The target was a GyrI-like small molecule binding domain-containing protein from Pseudoalteromonas.

Target sequence: MFLAHGLWRVYMQPPYAYMSLKGAFNKEGVLAFQDDLRAYAGKFPAHSITYGVVDLSEFEMSTADSIEDTRQYFTGVTQRGLKHVDYVGANVLARHVLTQLWQGTATSITFYANMAELVSQQPQHEGNIKRLVEISFKHPD

Starting binder sequence: SILRRLFRKLLKKYMGKTEEEAEAILDKSKIKVFIEPNPDDPDRPPRVVALLDKDGEIILFFSVPPDEESIRKKIEELDQ

Modelled complex:
Amino acid sequence: MFLAHGLWRVYMQPPYAYMSLKGAFNKEGVLAFQDDLRAYAGKFPAHSITYGVVDLSEFEMSTADSIEDTRQYFTGVTQRGLKHVDYVGANVLARHVLTQLWQGTATSITFYANMAELVSQQPQHEGNIKRLVEISFKHPD
Amino acid sequence: SILRRLFRKLLKKYMGKTEEEAEAILDKSKIKVFIEPNPDDPDRPPRVVALLDKDGEIILFFSVPPDEESIRKKIEELDQ
């Protein structure tokens, strides 16, 4: 198994899941991140996580060899009741890829330039974003 | 080119390729640059660079500043 790369932090408070991605992700890192999300979400009742906020402002790189695993992961969370994801700070190519990955699912997505714009439009997230930023980034090794 | 050097380092560090494997991939690939507007500094728009295979599918993409010096610094950081 090749070394996993990527940094993340996650805070869930139903119906919301909040996360930040940082740095460069490879396939093994994406898979480790997705496993961590499944484990965290599993602590809550089925179908209780319905909205996501994903901060990509410090996200630098992704390899594409995890695209099908990610598509399967997205299908799974849609089936478990995820209705909408707000993305923050996604670069132009990340926005394109994410739009294609969610295409055909019942989950809708929105892109915001930064956290301030997100909170201005969605003020209910302010408290939980403050908690998220206090969490240390997790390393997959 | 500088971007070829960048992608060689990325293929080795993040995808486990040997030098020979990385060179073979690069010989069959194309590099595409995407530029985003930067309202705060219009003269320095950030760039996203993608390595595409022979079929036009993304192998990996990377966000860099637009200047060659910043790319060289990123390449040096990858050696750490």

Every structure and every change in binding described here came from prediction, not experiment.

The first mutant combined F34Y, D40N and E69K. On the binder's first strand, F34 lay against the target's helical residues V92 and L93, while D40 and E69 had no steady partner. The set was predicted to be very harmful, so the starting design remained the reference, the best design so far. Y34 only grazed the target's V92, and the binder's E36 lost its salt bridge to the target's R95. A hydroxyl may suit this greasy patch poorly, though the swaps were not separated.

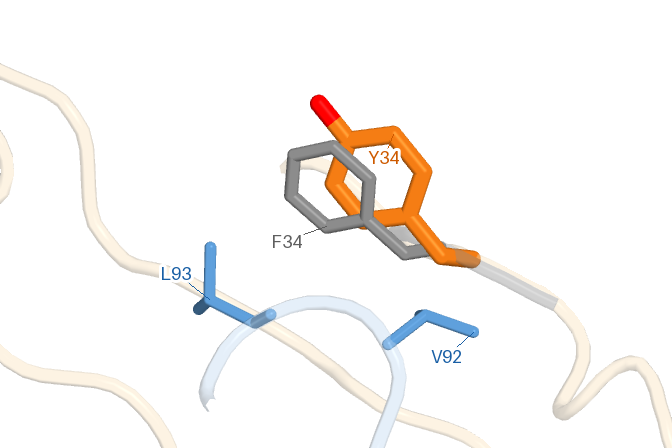
F34Y near the target's V92 and L93, with the old side chain gray, the new one orange and target residues blue. The close-ups each come from a single predicted structure, whose polar contacts are dashed; some don't hold up in repeat predictions, and the text doesn't count them.

Next came K13L, L60N and F61N. K13, in the binder's first helix, brushed the target's F2 and H5. On the third strand, L60 rested on the target's T63, and F61 sat among its F59, S62, L93 and A94, with a backbone hydrogen bond to S62. The prediction was severe harm. No reliable pose emerged, plausibly because small polar asparagines could not replace the hydrophobic surface of that strand.

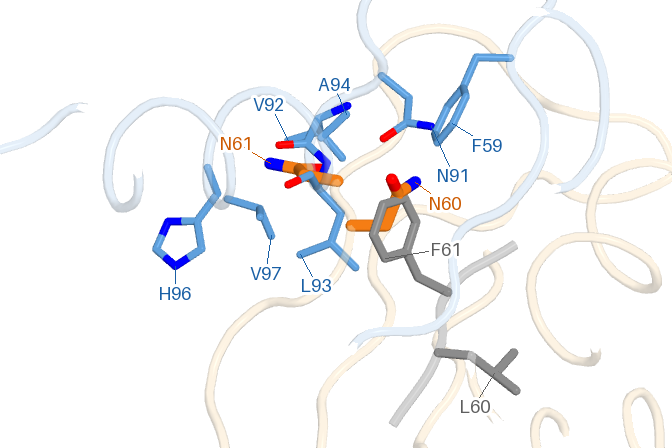
F61N and L60N laid onto the reference pose, near target residues including F59, L93 and A94.

F62L changed a third-strand residue that lay against the target's E60 and M61. It was predicted to be helpful, and this mutant became the reference. Leucine kept only the contact with M61. A smaller aliphatic group may fit beside that methionine more comfortably than a rigid ring, although the contacts alone did not explain the gain.

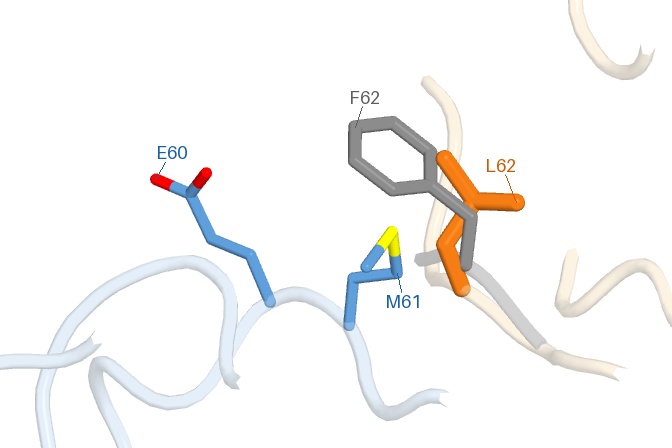
F62L beside the target's E60 and M61.

The neighboring S63 had a backbone hydrogen bond with the target's E60 and also hydrogen-bonded to its N91. Swapping it, as S63K, was predicted to be harmless but no improvement, and the reference stood. Lysine kept the backbone bond and lost the one to N91, which suggests that the latter mattered little.

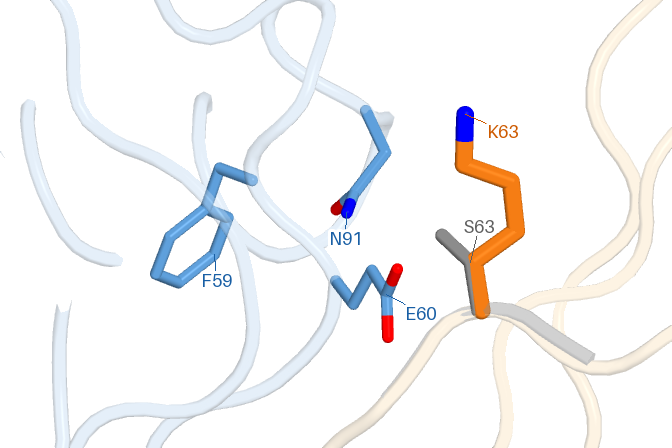
S63K with the target's F59, E60 and N91.

I59Y altered a third-strand residue whose backbone paired with that of the target's A64. This single swap was predicted to be highly harmful. The binder could no longer be placed with confidence. Since the original contact ran through the backbone, the cause may have been indirect: isoleucine favors strands, and a bulky tyrosine might disturb the packing that holds this one in place.

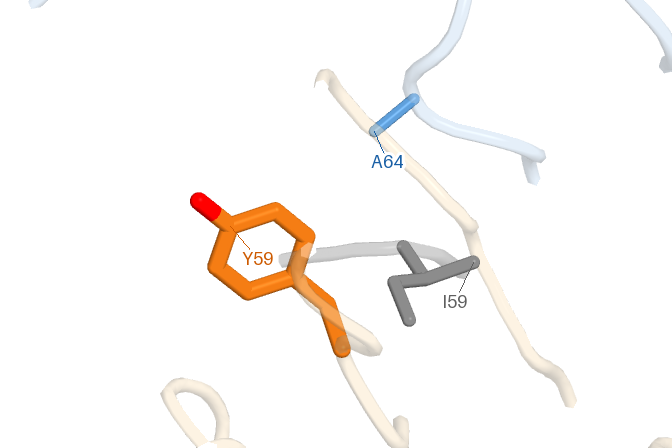
I59Y laid onto the reference pose, beside the target's A64.

E23, in the binder's second helix, had no lasting contact with the target. E23D was predicted to make no real difference and was not kept. Aspartate preserved the charge and likewise found no partner. The binder's L10 lost contact with the target's M61, apparently at little cost.

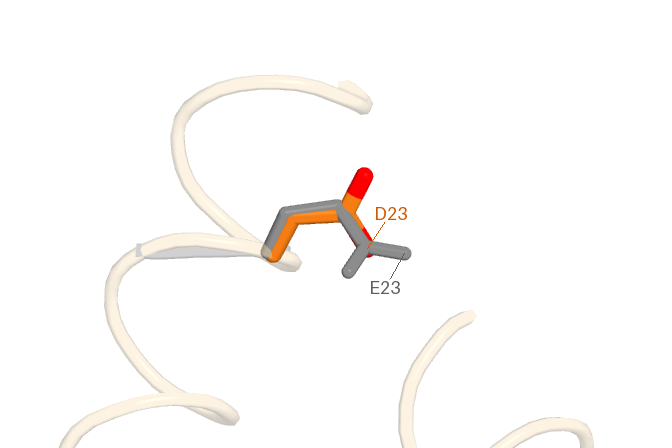
E23D, with no target residue close enough to draw.

Another mutant carried G16F, V48M and S63N. The loop residue G16 skimmed the target's F2, V48 on the second strand touched its N91, V92 and L93, and S63 bonded to its E60 and N91. Together these were predicted to be harmful. F16 gained packing against the target's F2 and L3, but M48 lost V92, N63 lost the N91 bond, and the binder's F61 slipped off the target's A94. Added contact at the edge perhaps could not offset a poorer central fit.

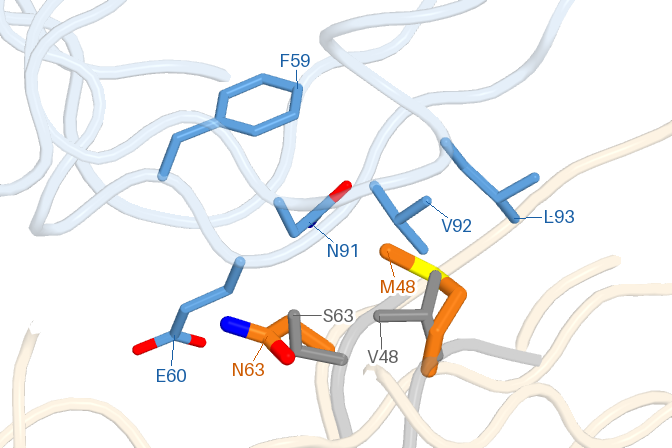
S63N and V48M with the target's F59, E60, N91, V92 and L93.

V49Y enlarged a second-strand residue with no steady target contact. The swap was predicted to be neutral, leaving the reference unchanged. Tyrosine did not engage the target either, and the binder's L10 again let go of the target's M61.

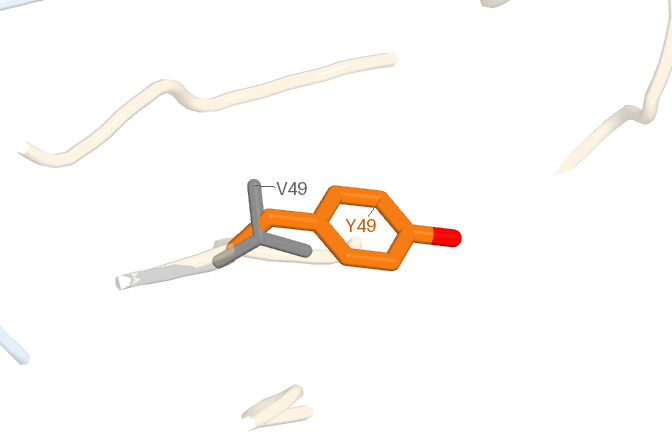
V49Y, with no target residue within drawing range.

Y14A, V48L and F61M were then tried together. Y14, in the first helix, packed against the target's H5, A24 and M61 and made a backbone hydrogen bond to its N26. V48 and F61 both lay on the target's L93 and nearby residues. The predicted effect was strongly harmful. A14 made only glancing contacts, L48 lost the target's V92, and M61 of the binder kept its backbone bond but no longer packed on the target's F59 or S62. Removing both aromatic rings probably left gaps, though no one swap could be blamed.

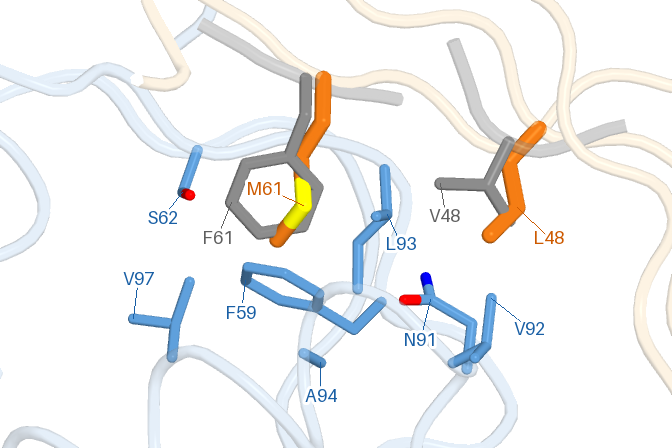
F61M and V48L among target residues including F59, S62, V92 and L93.

L10R replaced a first-helix leucine that rested on the target's M61. Considerable harm was predicted. Arginine still reached that methionine, but the binder's pose shifted, suggesting that a long, charged side chain could not be housed there without moving the interface.

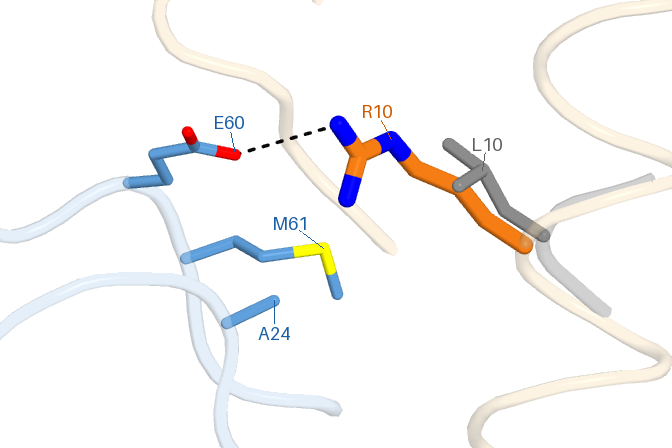
L10R near the target's A24, E60 and M61.

The following mutant joined P46L, L60M and S63K. P46, on the second strand, had no steady partner, L60 lay on the target's M61 and T63, and S63 bonded to its E60 and N91. This combination was predicted to be helpful and became the reference. L46 stayed clear of the target, M60 touched only T63, K63 kept the backbone bond to E60, and the binder's L10 came off the target's M61. These contacts offered no explanation for the gain. S63K alone had been neutral, so the benefit probably involved the other swaps. Leucine, for instance, generally suits a strand better than proline.

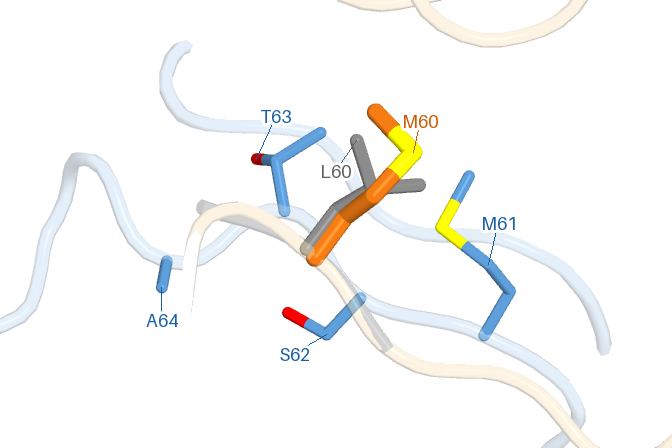
L60M beside the target's M61, S62, T63 and A64.

With L10 now lacking a steady partner, L10N was tried. It was predicted to be harmless, without displacing the reference. N10 just brushed the target's M61, while the binder's K63 gained a salt bridge to the target's E60 and its V48 lost the target's V92. Arginine's earlier trouble may thus have come from size or charge more than polarity, although the reference had since changed.

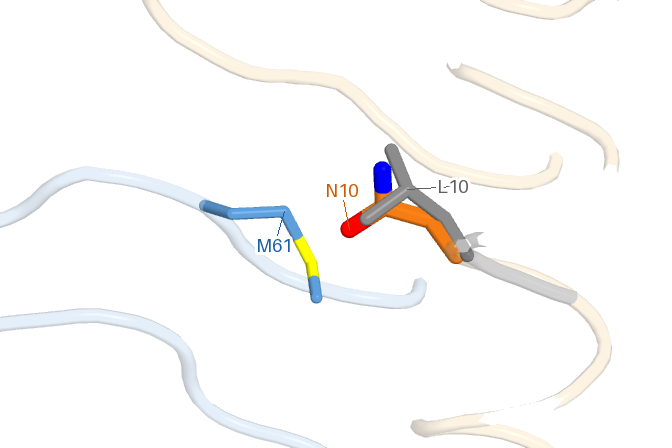
L10N near the target's M61.

R8M, I35V and L62F came next. Neither R8 in the first helix nor I35 in the first strand held the target, whereas L62 packed on its M61. The mutant was predicted to be harmful. F62 again touched the target's E60 and M61, while the binder's E36, V48 and I58 lost packing on the target's N91, V92 and A64, respectively. Undoing the earlier F62L swap was the likeliest cause.

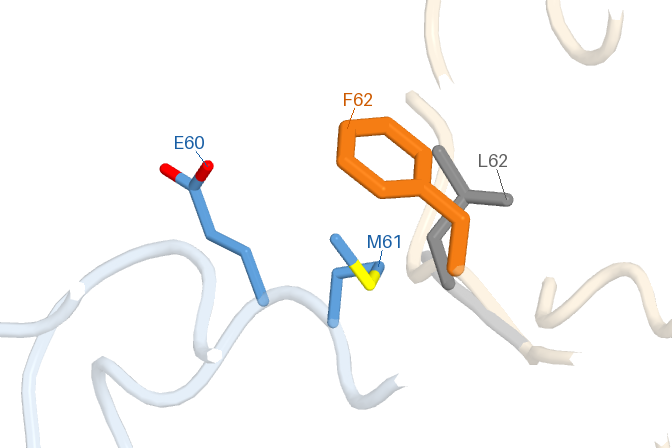
L62F against the target's E60 and M61.

I58, in the loop before the third strand, leaned on the target's A64. For I58L the prediction was essentially no change, and the reference stayed. Leucine made the same contact, so the exact branching seemed unimportant.

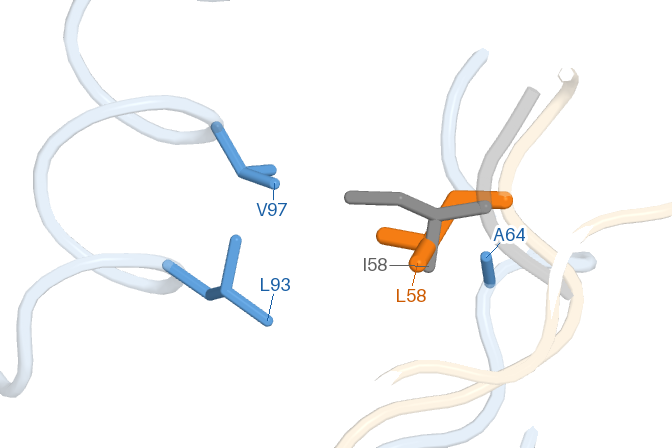
I58L with the target's A64, L93 and V97.

L10N, E23D and L62F were then combined. Of the original residues, only L62 had a steady contact, with the target's M61. Harm was predicted. N10 and D23 found no partner, and F62 touched just M61. The first two swaps had each been neutral alone, which pointed to phenylalanine as the burden even when it did not press on the target's E60.

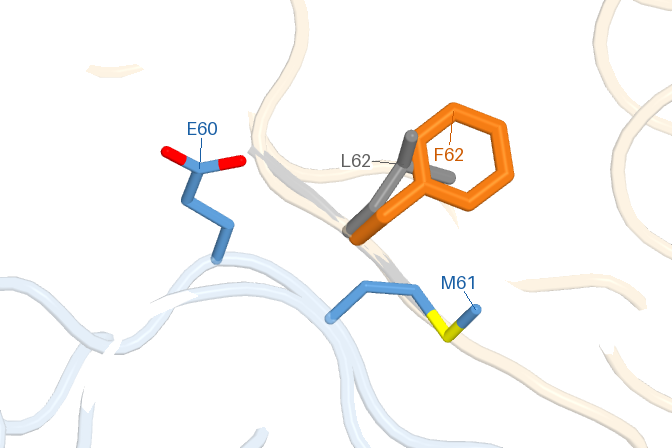
L62F shown with the target's E60 and M61.

K30T shortened a first-strand residue that had no stable target contact. It was predicted to be neither helpful nor harmful and was set aside. Threonine also stayed out of the interface, though the binder's K63 settled against the target's E60.

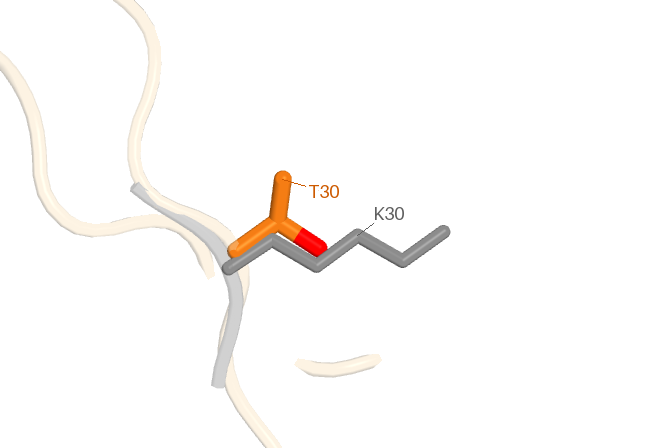
K30T, with no target residue near enough to show.

A further mutant held K12M, D40N and L62F. K12 in the first helix grazed the target's F2, the loop residue D40 now hydrogen-bonded to its N114, and L62 lay on its M61. These swaps were predicted to be harmful. M12 and N40 preserved their contacts, F62 added the target's E60, and the binder's E36 lost packing on the target's N91. Suspicion again fell on the ring.

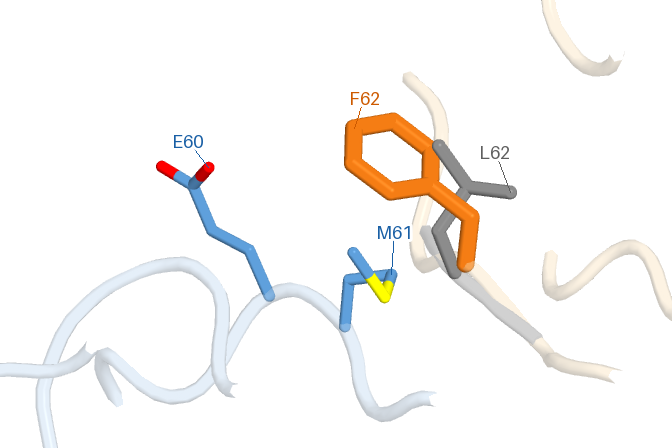
L62F next to the target's E60 and M61.

E36N, M60T and L62R spanned two strands. E36 packed on the target's N91 and V92, hydrogen-bonded to the V92 backbone and formed a salt bridge with R95. The binder's M60 and L62 lay on the target's T63 and M61, respectively. The result was predicted to be harmful. N36 kept everything but the salt bridge, T60 added a hydrogen bond to the target's S62 backbone, and R62 still touched its M61. The lost charge pair may have mattered, as may the loss of hydrophobic side chains on the third strand.

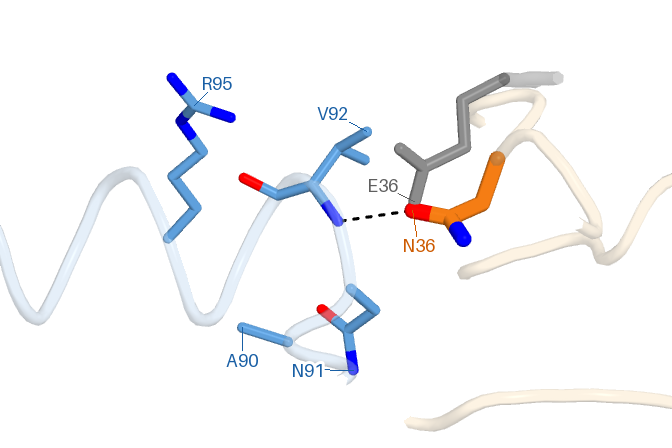
E36N with the target's A90, N91, V92 and R95.

S29G, D40N and L62F were also tried together. The loop residue S29 had no steady partner, D40 bonded to the target's N114, and L62 touched its M61. This mutant was predicted to be harmful. G29 made no contact, N40 lost the bond, and F62 lay against the target's E60 and M61. Other swaps may have contributed, but the result matched every other return to phenylalanine.

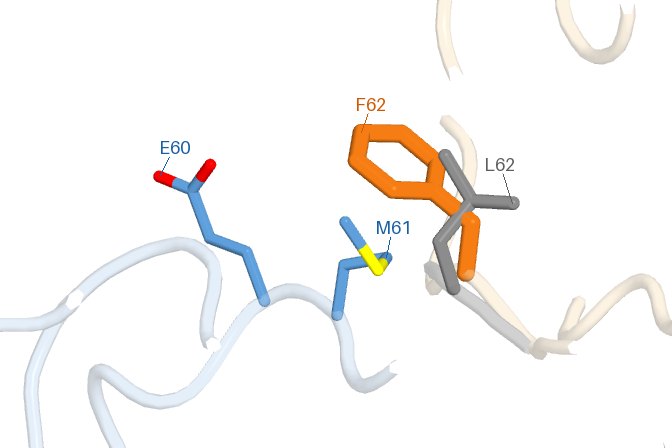
L62F alongside the target's E60 and M61.

The best design overall carried P46L, L60M, F62L and S63K. It was predicted to bind better than the start, with a confidently modelled interface.

Final binder sequence: SILRRLFRKLLKKYMGKTEEEAEAILDKSKIKVFIEPNPDDPDRPLRVVALLDKDGEIIMFLKVPPDEESIRKKIEELDQ

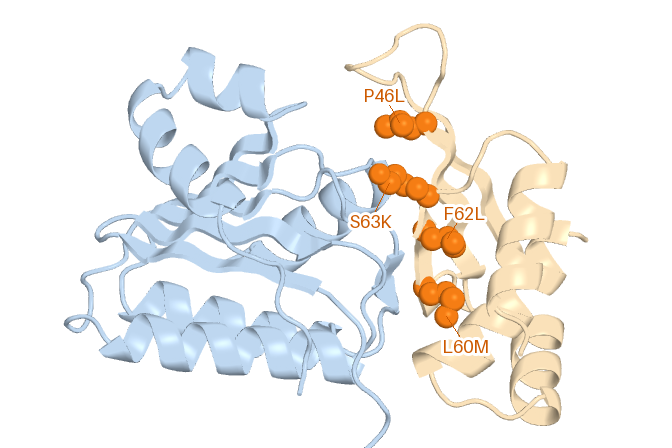
The final complex, with the target pale blue, the binder pale orange and side chains that differ from the start as orange spheres.

The predictions favored a binder whose third strand paired with the target's E60 to A64 stretch through backbone bonds from positions 59, 61 and 63. Along that strand they favored isoleucine at 59, a hydrophobic residue such as methionine at 60, phenylalanine at 61 and, most consistently, leucine over phenylalanine at 62. Position 63 accepted serine or lysine. The binder's F34, V48 and F61 covered the target's hydrophobic patch around V92 and L93, E36 supplied an acid for its R95, and Y14 set a ring against its H5, A24 and M61. Those five residues looked worth keeping, though each was changed only alongside others.

The clearest things to avoid were tyrosine at binder position 59 and arginine at 10. Mutants that made the central hydrophobic residues smaller and polar, or stripped their rings, were also predicted to suffer. Binder positions 23, 30, 49 and 58 tolerated the swaps tried, and extra contacts were no guarantee of better predicted binding.